# Mutating a minibinder against an SRPBCC domain protein

The target was an SRPBCC domain-containing protein from the Cyanobacteriota/Melainabacteria group, possibly one domain of a larger protein. Its site combined loops, a strand edge and a helical surface, and faced a helical minibinder of 72 residues. Every structure was a prediction, and the binding outcomes were computed from those structures, not measured.

Target sequence: MLTAITTNKTANSLKIQRTVNAPVQRVYKAWTDPTQMQKWFGCEYVTDISVSQNLAVGGNYKICMTTAPDGVVVTVHGAYKEIVPNRKLVYTWNSDSTEYPASDTLISVEFISRGSATEIVLEHTNFALEKSVEGHAIGWTAAFTKITDLVEAG

Starting binder: SLVEELIERILEDVPEDVRDIFEDVMTRAARGGDAGFMAALEEAESLDLEDYDRALLKYGLRFLYVRLRRAQ

The predicted pose of the binder on its target:
């Protein structure tokens, strides 16, 4: 059973939430395991994706995505500011996308146990451009659909 | 046709007030191959659209491109 994705936006921030029918450990693993991230991060028009990360406070992560139709590579990178296993991640988000750039934006994602299900609450803040909020909201919505399919398949 | 089916599926998630322009742009893109999709992405920048609708159109164009190429 699919639950609704709820999205709220301002000129410089977005908040997305959804309850998925999977335990917090599975959802957190999907969010922190590079092999799993490659399955749900990146929409259908990402033709190649690589993920590397050092999952520790102060550790860096990097996501490189090749996009259709023109083969443009978009690189996202940042550093983890807070890690609470199975409960919360806070990390910076920098995207070199020419369409929807982001510089030193901040993600705070919580994984709230709801019995055998998980409520995912993501806030993405400190955008300089409203168009980047809009572009990222569409991207996150697509990603939330894919991670739901990934974690509920098991 | 596959083109019509994919466009209709994309339009299901598009606000009603922009569906006609989305359908027109996506249909013309699909007729023009790679160059058509590039021109449509460029056109999306100049259309009188709200930022969310512009981003959604670009997303839909890229989605359509990949699905049509996979069908070949």
């Amino acid at each position: 059973m699919l639950t609704a994705i709820t999205t709220n936006k301002t000129a410089n921030s977005l908040k997305i939430q959804r309850t998925v029918n999977a335990p917090v450990q599975r959802v957190y693993k999907a969010w922190t395991d590079p092999t799993q991230m490659q399955k749900w991060f990146g929409c259908e028009y990402v033709t190649d994706i690589s993920v590397s990360q050092n999952l520790a406070v102060g550790g860096n992560y990097k996501i490189c995505m090749t996009t259709a139709p023109d083969g443009v590579v978009v690189t996202v990178h940042g550093a983890y500011k807070e890690i609470v296993p199975n409960r919360k991640l806070v990390y910076t988000w920098n995207s070199d996308s020419t369409e929807y750039p982001a510089s030193d934006t901040l993600i705070s994602v919580e994984f709230i146990s709801r019995g055998s299900a998980t409520e995912i609450v993501l806030e993405h803040t400190n955008f300089a451009l409203e168009k980047s909020v809009e572009g990222h909201a569409i991207g996150w919505t697509a990603a939330f659909t894919k991670i739901t399919d990934l974690v509920e398949a098991g | 046709s596959l083109v019509e089916e994919l466009i209709e599926r994309i339009l299901e998630d598009v606000p009603e007030d922009v569906r006609d322009i989305f359908e027109d742009v996506m249909t013309r893109a699909a007729r023009g191959g790679d160059a058509g999709f590039m021109a449509a992405l460029e056109e999306a920048e100049s259309l009188d659209l709200e930022d969310y609708d512009r981003a959604l159109l670009k997303y839909g164009l890229r989605f359509l491109y990949v699905r049509l190429r996979r069908a070949q």

The target's loops supplied Cys43, Glu44, Tyr45, Ala68, Pro69, Asp70, Glu99 and Tyr100; its helical surface included Glu130, Lys131, Glu134 and Ile138. Binder helix 4 made most of the contacts, assisted by helix 3. Each round mutated the current lead, initially the starting binder.

## Round 1: tyrosine 52 to methionine, arginine 62 to phenylalanine, arginine 70 to lysine

These mutations were flagged as probably binding far more loosely than the current lead, and were discarded. In helix 4, Tyr52 had rested against target Glu134 and Ile138, while Arg70 paired with Glu44. Arg62 had bonded to target Glu99 and the Ala68 backbone, which phenylalanine cannot do. The variant could not be placed reliably on the target, leaving the cause uncertain.

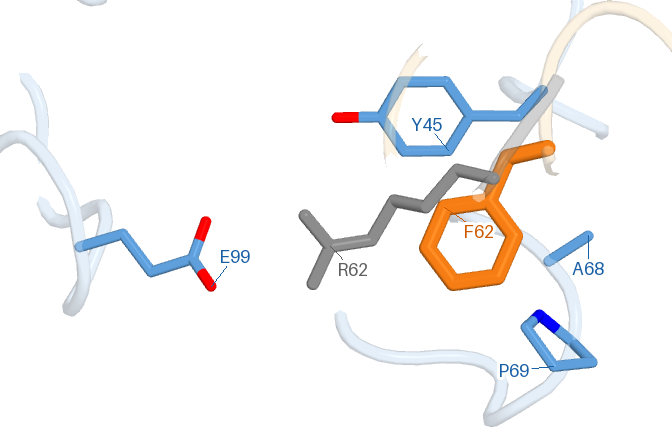
Arginine 62 to phenylalanine near target Tyr45, Ala68, Pro69 and Glu99, with the old side chain gray, the new one orange and target residues blue. In every panel, a dashed line is a polar contact in that particular model; the text goes by what most predictions agree on, which may be fewer bonds.

## Round 2: arginine 67 to tyrosine

This mutation left predicted binding about the same and was not kept. Arg67, in helix 4, had formed a salt bridge with target Glu44; tyrosine made no lasting contact. Binder Arg70 also paired with Glu44, possibly cushioning the loss.

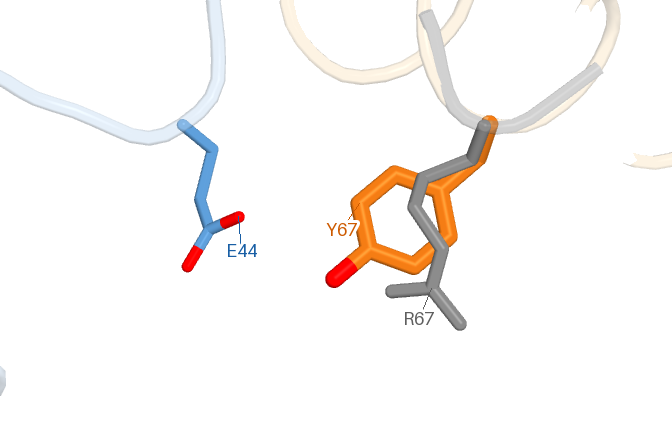
Arginine 67 to tyrosine beside target Glu44.

## Round 3: aspartate 51 to methionine

The methionine variant brought no clear predicted gain or loss and was set aside. Asp51, in helix 4, had touched target Lys131 and lain near the like-charged Glu130. Methionine contacted both without that repulsion, suggesting the charge had cost little.

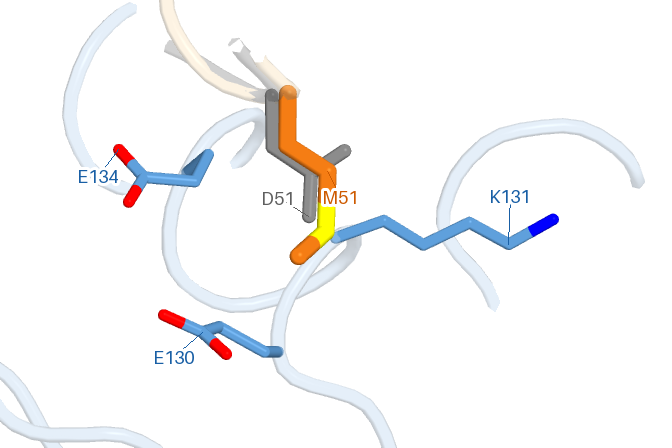
Aspartate 51 to methionine near target Glu130, Lys131 and Glu134.

## Round 4: lysine 58 to histidine

According to the model, this mutation likely enhanced binding, and it entered the current lead. Lys58, in helix 4, had formed a salt bridge with target Glu99. Histidine lay against Glu99 and hydrogen-bonded to Tyr100, while binder Ala55 reached target Glu134. A compact polar ring may have suited this loop better than a flexible charge.

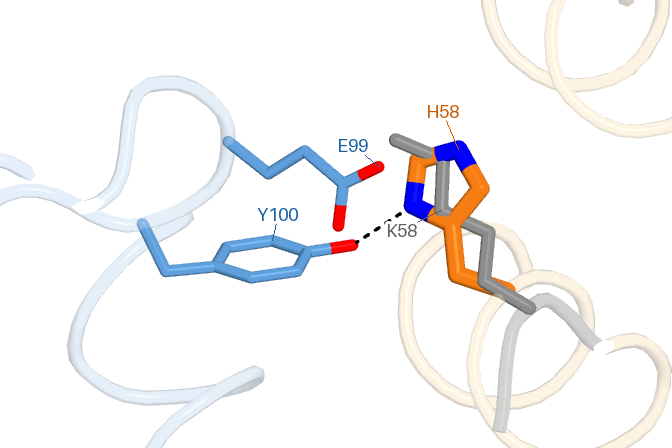
Lysine 58 to histidine beside target Glu99 and Tyr100.

## Round 5: aspartate 51 to histidine, histidine 58 to lysine, tyrosine 59 to histidine

Relative to the current lead, predicted affinity fell sharply, and the variant was rejected. His51 touched target Glu130 and Lys131, and Lys58 traded the Tyr100 hydrogen bond for the earlier salt bridge. In helix 4, Tyr59 had nestled among target Cys43, Tyr45, Ile138 and Ala142; histidine hydrogen-bonded to Tyr45 but lost Cys43 and Ala142. Both poorer filling and the reversal at 58 could have contributed.

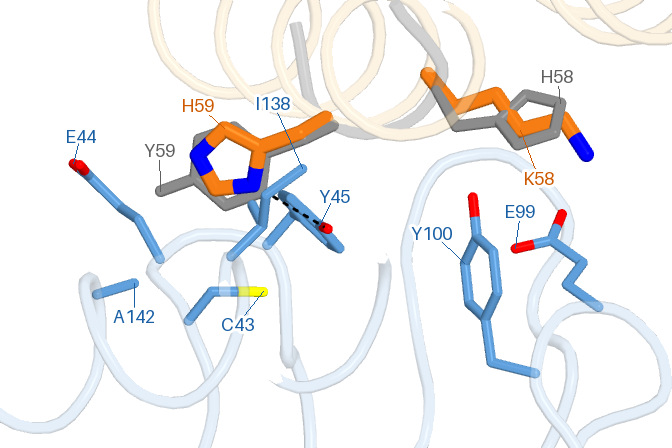
Tyrosine 59 to histidine and histidine 58 to lysine, with target Cys43, Tyr45, Glu99, Tyr100 and Ile138.

## Round 6: tyrosine 59 to phenylalanine

This mutation registered as probably tighter than the current lead and was carried forward. The binder's ring kept target Cys43, Tyr45 and Ile138, exchanging Ala142 for Gly135 and Gly139. Binder Phe63 also gained Cys43 and Tyr45. Removing the hydroxyl plausibly let the ring settle into a largely nonpolar pocket.

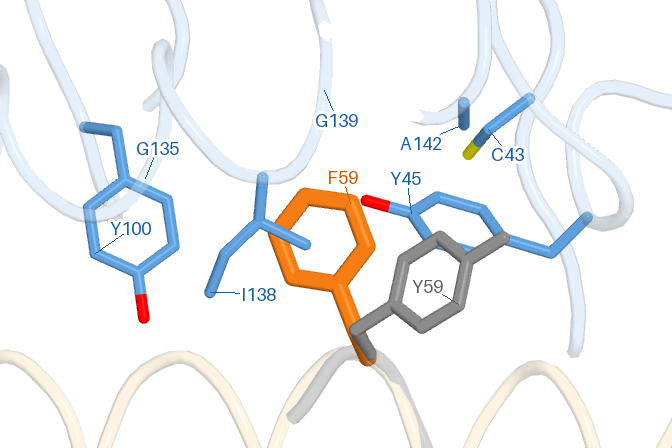
Tyrosine 59 to phenylalanine among target Cys43, Tyr45, Gly135, Ile138, Gly139 and Ala142.

## Round 7: leucine 41 to tyrosine, phenylalanine 59 to tyrosine, valine 66 to alanine

Together these mutations greatly weakened predicted binding and were not retained. Binder position 41, in helix 3, left target Pro69 to hydrogen-bond with Glu99. Tyr59 lost Cys43 and both glycines, while Ala66, in helix 4, kept Tyr45 and added Glu44. Binder Arg62 also lost Pro69, so weaker packing in several places may have been responsible.

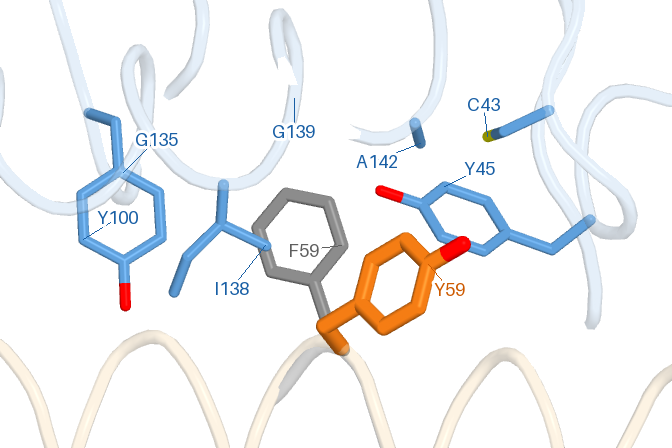
Phenylalanine 59 to tyrosine among target Cys43, Tyr45, Gly135, Ile138, Gly139 and Ala142.

## Round 8: leucine 56 to phenylalanine, phenylalanine 63 to tyrosine, arginine 67 to glutamate

This helix 4 variant was dropped, with much worse predicted binding. Phe56 touched target Ile138 as leucine had, but Tyr63 lost Cys43 and Tyr45, keeping only Glu44. Glu67 gave up the salt bridge and may have been repelled by Glu44, although no mutation's effect was isolated.

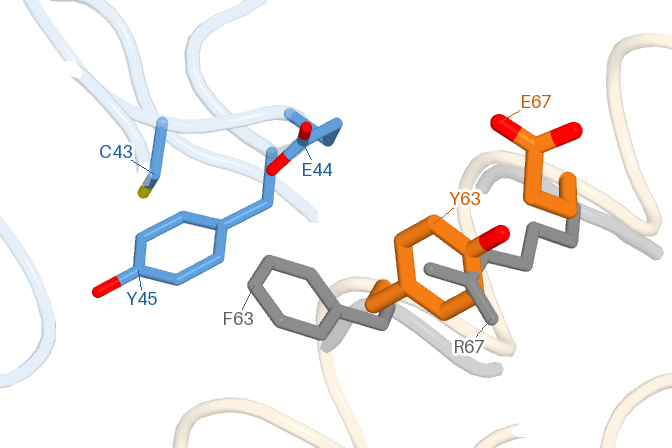
Phenylalanine 63 to tyrosine and arginine 67 to glutamate near target Cys43, Glu44 and Tyr45.

## Round 9: phenylalanine 59 to aspartate

The model indicated that aspartate likely diminished binding severely, so Phe59 stayed. Aspartate hydrogen-bonded to target Tyr45 but abandoned Cys43, Gly135, Ile138 and Gly139. A short, charged side chain apparently could not replace the ring's nonpolar surface.

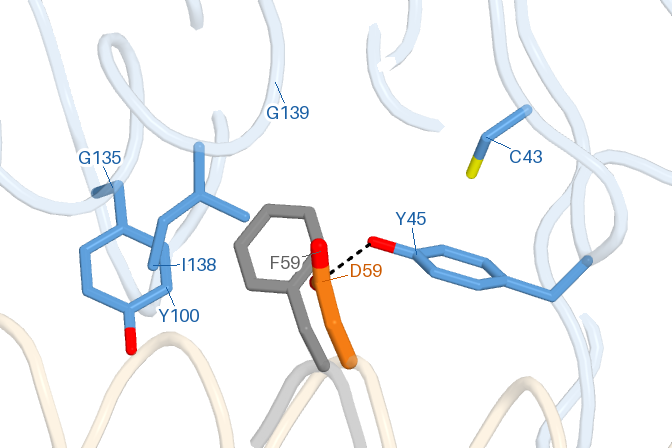
Phenylalanine 59 to aspartate among target Cys43, Tyr45, Gly135, Ile138 and Gly139.

## Round 10: glutamate 23 to arginine, aspartate 34 to arginine

Compared with the current lead, predicted affinity rose, and both mutations were adopted. Binder position 23, in helix 2, made no persistent contact before or after. In helix 3, Asp34 had made none either, but Arg34 hydrogen-bonded to the backbone of target Pro69 and Asp70 and leaned on Asp70. That reach offered a plausible explanation, though added positive charge at either position might have helped against this acidic site.

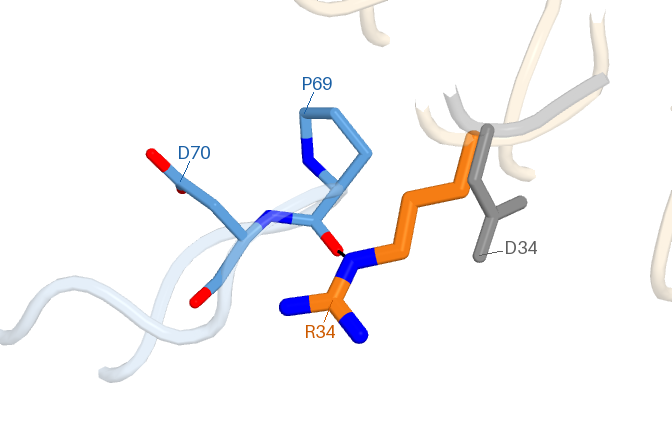
Aspartate 34 to arginine beside target Pro69 and Asp70.

## Round 11: leucine 41 to tryptophan, glutamate 45 to lysine, phenylalanine 59 to arginine

This combination was marked as probably far looser than the current lead and was discarded. From helix 3, Trp41 left target Pro69 to hydrogen-bond with Glu99, and Lys45 replaced a like-charge approach to Glu99 with a salt bridge. Arg59 retained only target Tyr45, and the vacated pocket may have outweighed the new polar bonds.

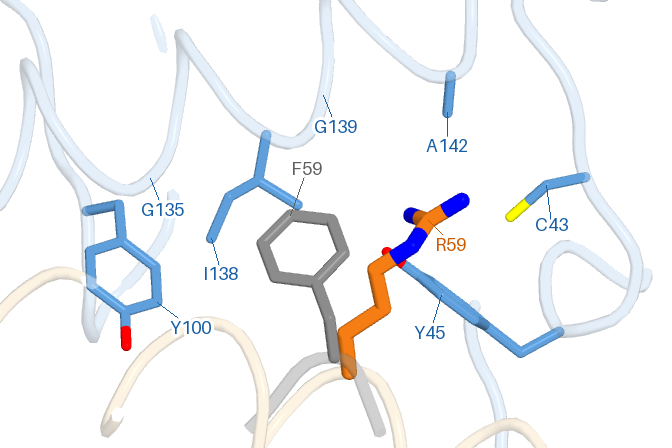
Phenylalanine 59 to arginine among target Cys43, Tyr45, Gly135, Ile138 and Gly139.

## Round 12: histidine 58 to arginine, phenylalanine 59 to tyrosine, tyrosine 65 to arginine

The computed effect was a large weakening of binding, and the current lead stood. Arg58 formed a salt bridge with target Glu99 but lost the Tyr100 hydrogen bond. Tyr59 exchanged the glycines for Ala142, and Arg65, in helix 4, kept Pro69 but lost Ala68. Any of the three could have contributed.

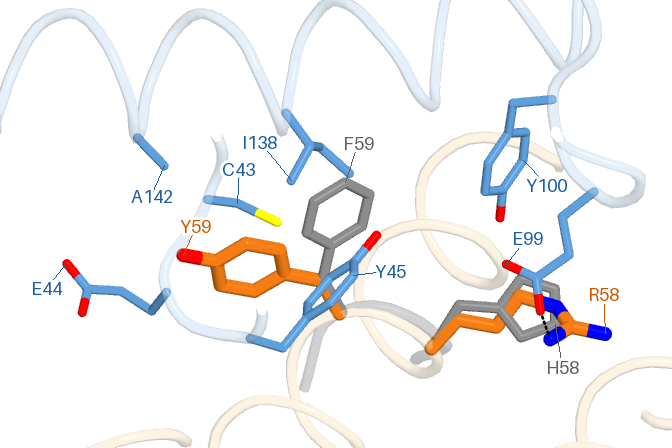
Phenylalanine 59 to tyrosine and histidine 58 to arginine, with target Cys43, Tyr45, Glu99, Tyr100, Ile138 and Ala142.

## Round 13: phenylalanine 37 to alanine

The alanine variant was predicted to bind about equally well and was not adopted. Phe37, in helix 3, had only grazed target Pro69, whereas alanine sat against it. The ring evidently added little at the interface.

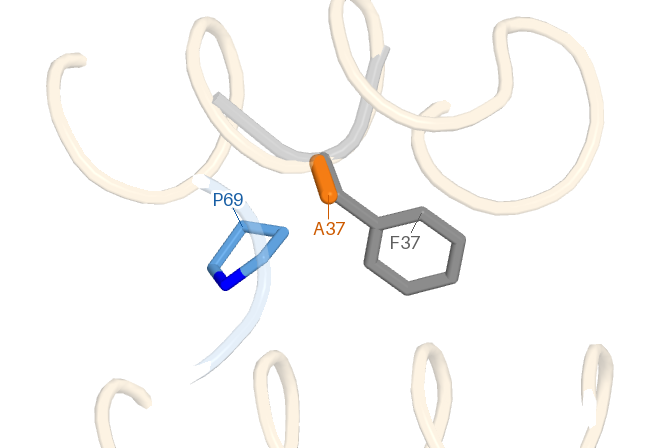
Phenylalanine 37 to alanine beside target Pro69.

## Round 14: phenylalanine 59 to tyrosine

By the model's estimate, this mutation alone likely reduced binding, so phenylalanine remained. Tyr59 kept target Cys43, Tyr45 and Ile138 but lost both glycines, and binder Phe63 lost Cys43 and Tyr45. This mirrored round 6, again suggesting that the hydroxyl fitted poorly.

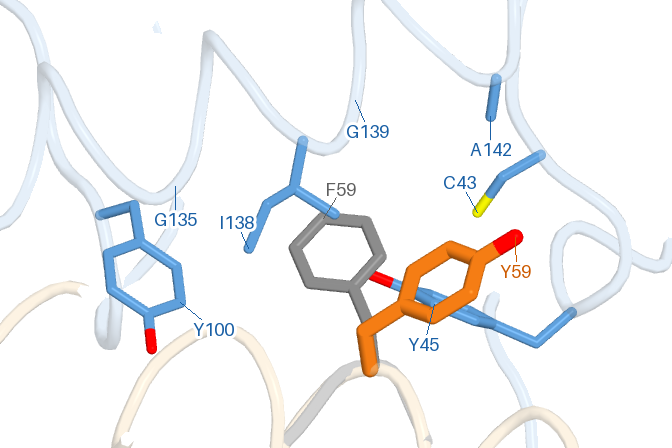
Phenylalanine 59 to tyrosine near target Cys43, Tyr45, Gly135, Ile138 and Gly139.

## Round 15: arginine 67 to isoleucine

Against the current lead, predicted affinity was lower, and Arg67 was retained. Isoleucine lost target Glu44, binder Arg70 lost its salt bridge there too, and Phe63 slipped from Cys43 and Tyr45. Because tyrosine had been tolerated at 67 in an earlier design, the wider disruption seemed a likelier cause than the loss of Arg67's bridge alone.

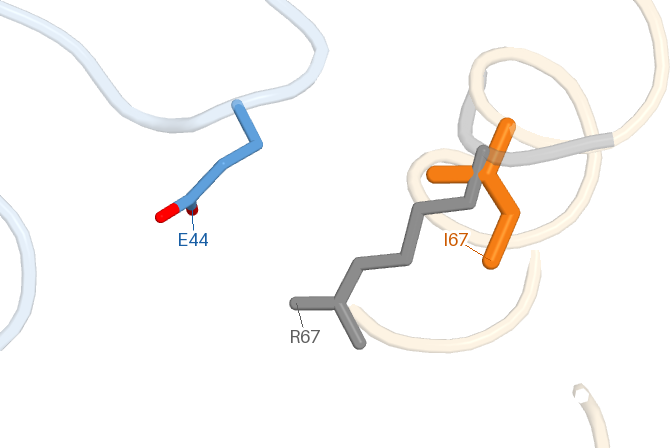
Arginine 67 to isoleucine beside target Glu44.

## Round 16: tyrosine 52 to alanine, glycine 60 to asparagine, phenylalanine 63 to valine

These helix 4 mutations came out as probably tighter than the current lead and were kept. Ala52 retained target Glu134 but lost Ile138, Val63 retained only Glu44, and position 60 still made no stable contact. Binder Phe59 also lost both glycines. The contacts did not explain the gain.

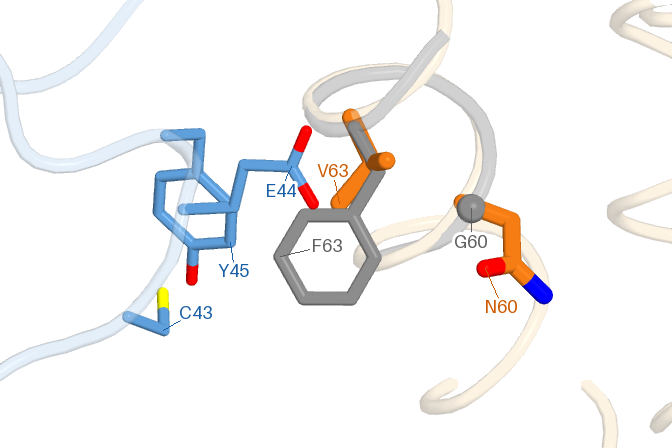
Phenylalanine 63 to valine and glycine 60 to asparagine near target Cys43, Glu44 and Tyr45.

## The final design

The round 16 variant was the best overall, with a confidently modelled interface and far better predicted binding than the start. It carried the mutations from rounds 4, 6, 10 and 16.

Final binder: SLVEELIERILEDVPEDVRDIFRDVMTRAARGGRAGFMAALEEAESLDLEDADRALLHFNLRVLYVRLRRAQ

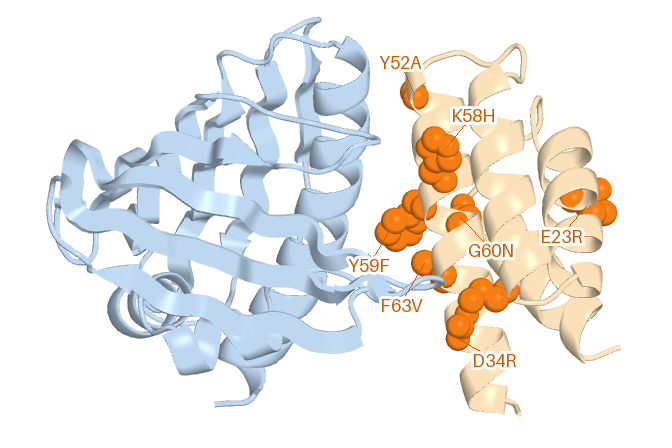
The final complex, with the target pale blue, the binder pale orange and side chains differing from the start as orange spheres.

## What the target wanted from a binder

The predictions favored phenylalanine at binder position 59, against target Cys43, Tyr45 and Ile138, and histidine at 58, hydrogen-bonded to Tyr100. They also favored arginine at 34, reaching the Pro69 loop, though it was tested only alongside Arg23.

Every lead kept Arg62 bonded to target Glu99 and the Ala68 backbone, and Arg67 and Arg70 facing Glu44. Binder Met38, Leu41 and Tyr65 covered Pro69, while Leu56 and Val66 supplied nonpolar contact with Ile138 and Tyr45. Of these positions, only 67 was varied alone. Small side chains sufficed at 37, 52 and 63.

The predictions argued against tyrosine or aspartate at 59 and isoleucine at 67; histidine and arginine at 59 fared poorly in combinations. Extra polar bonds to Glu99 or Tyr45 never rescued a design that had given up the phenylalanine.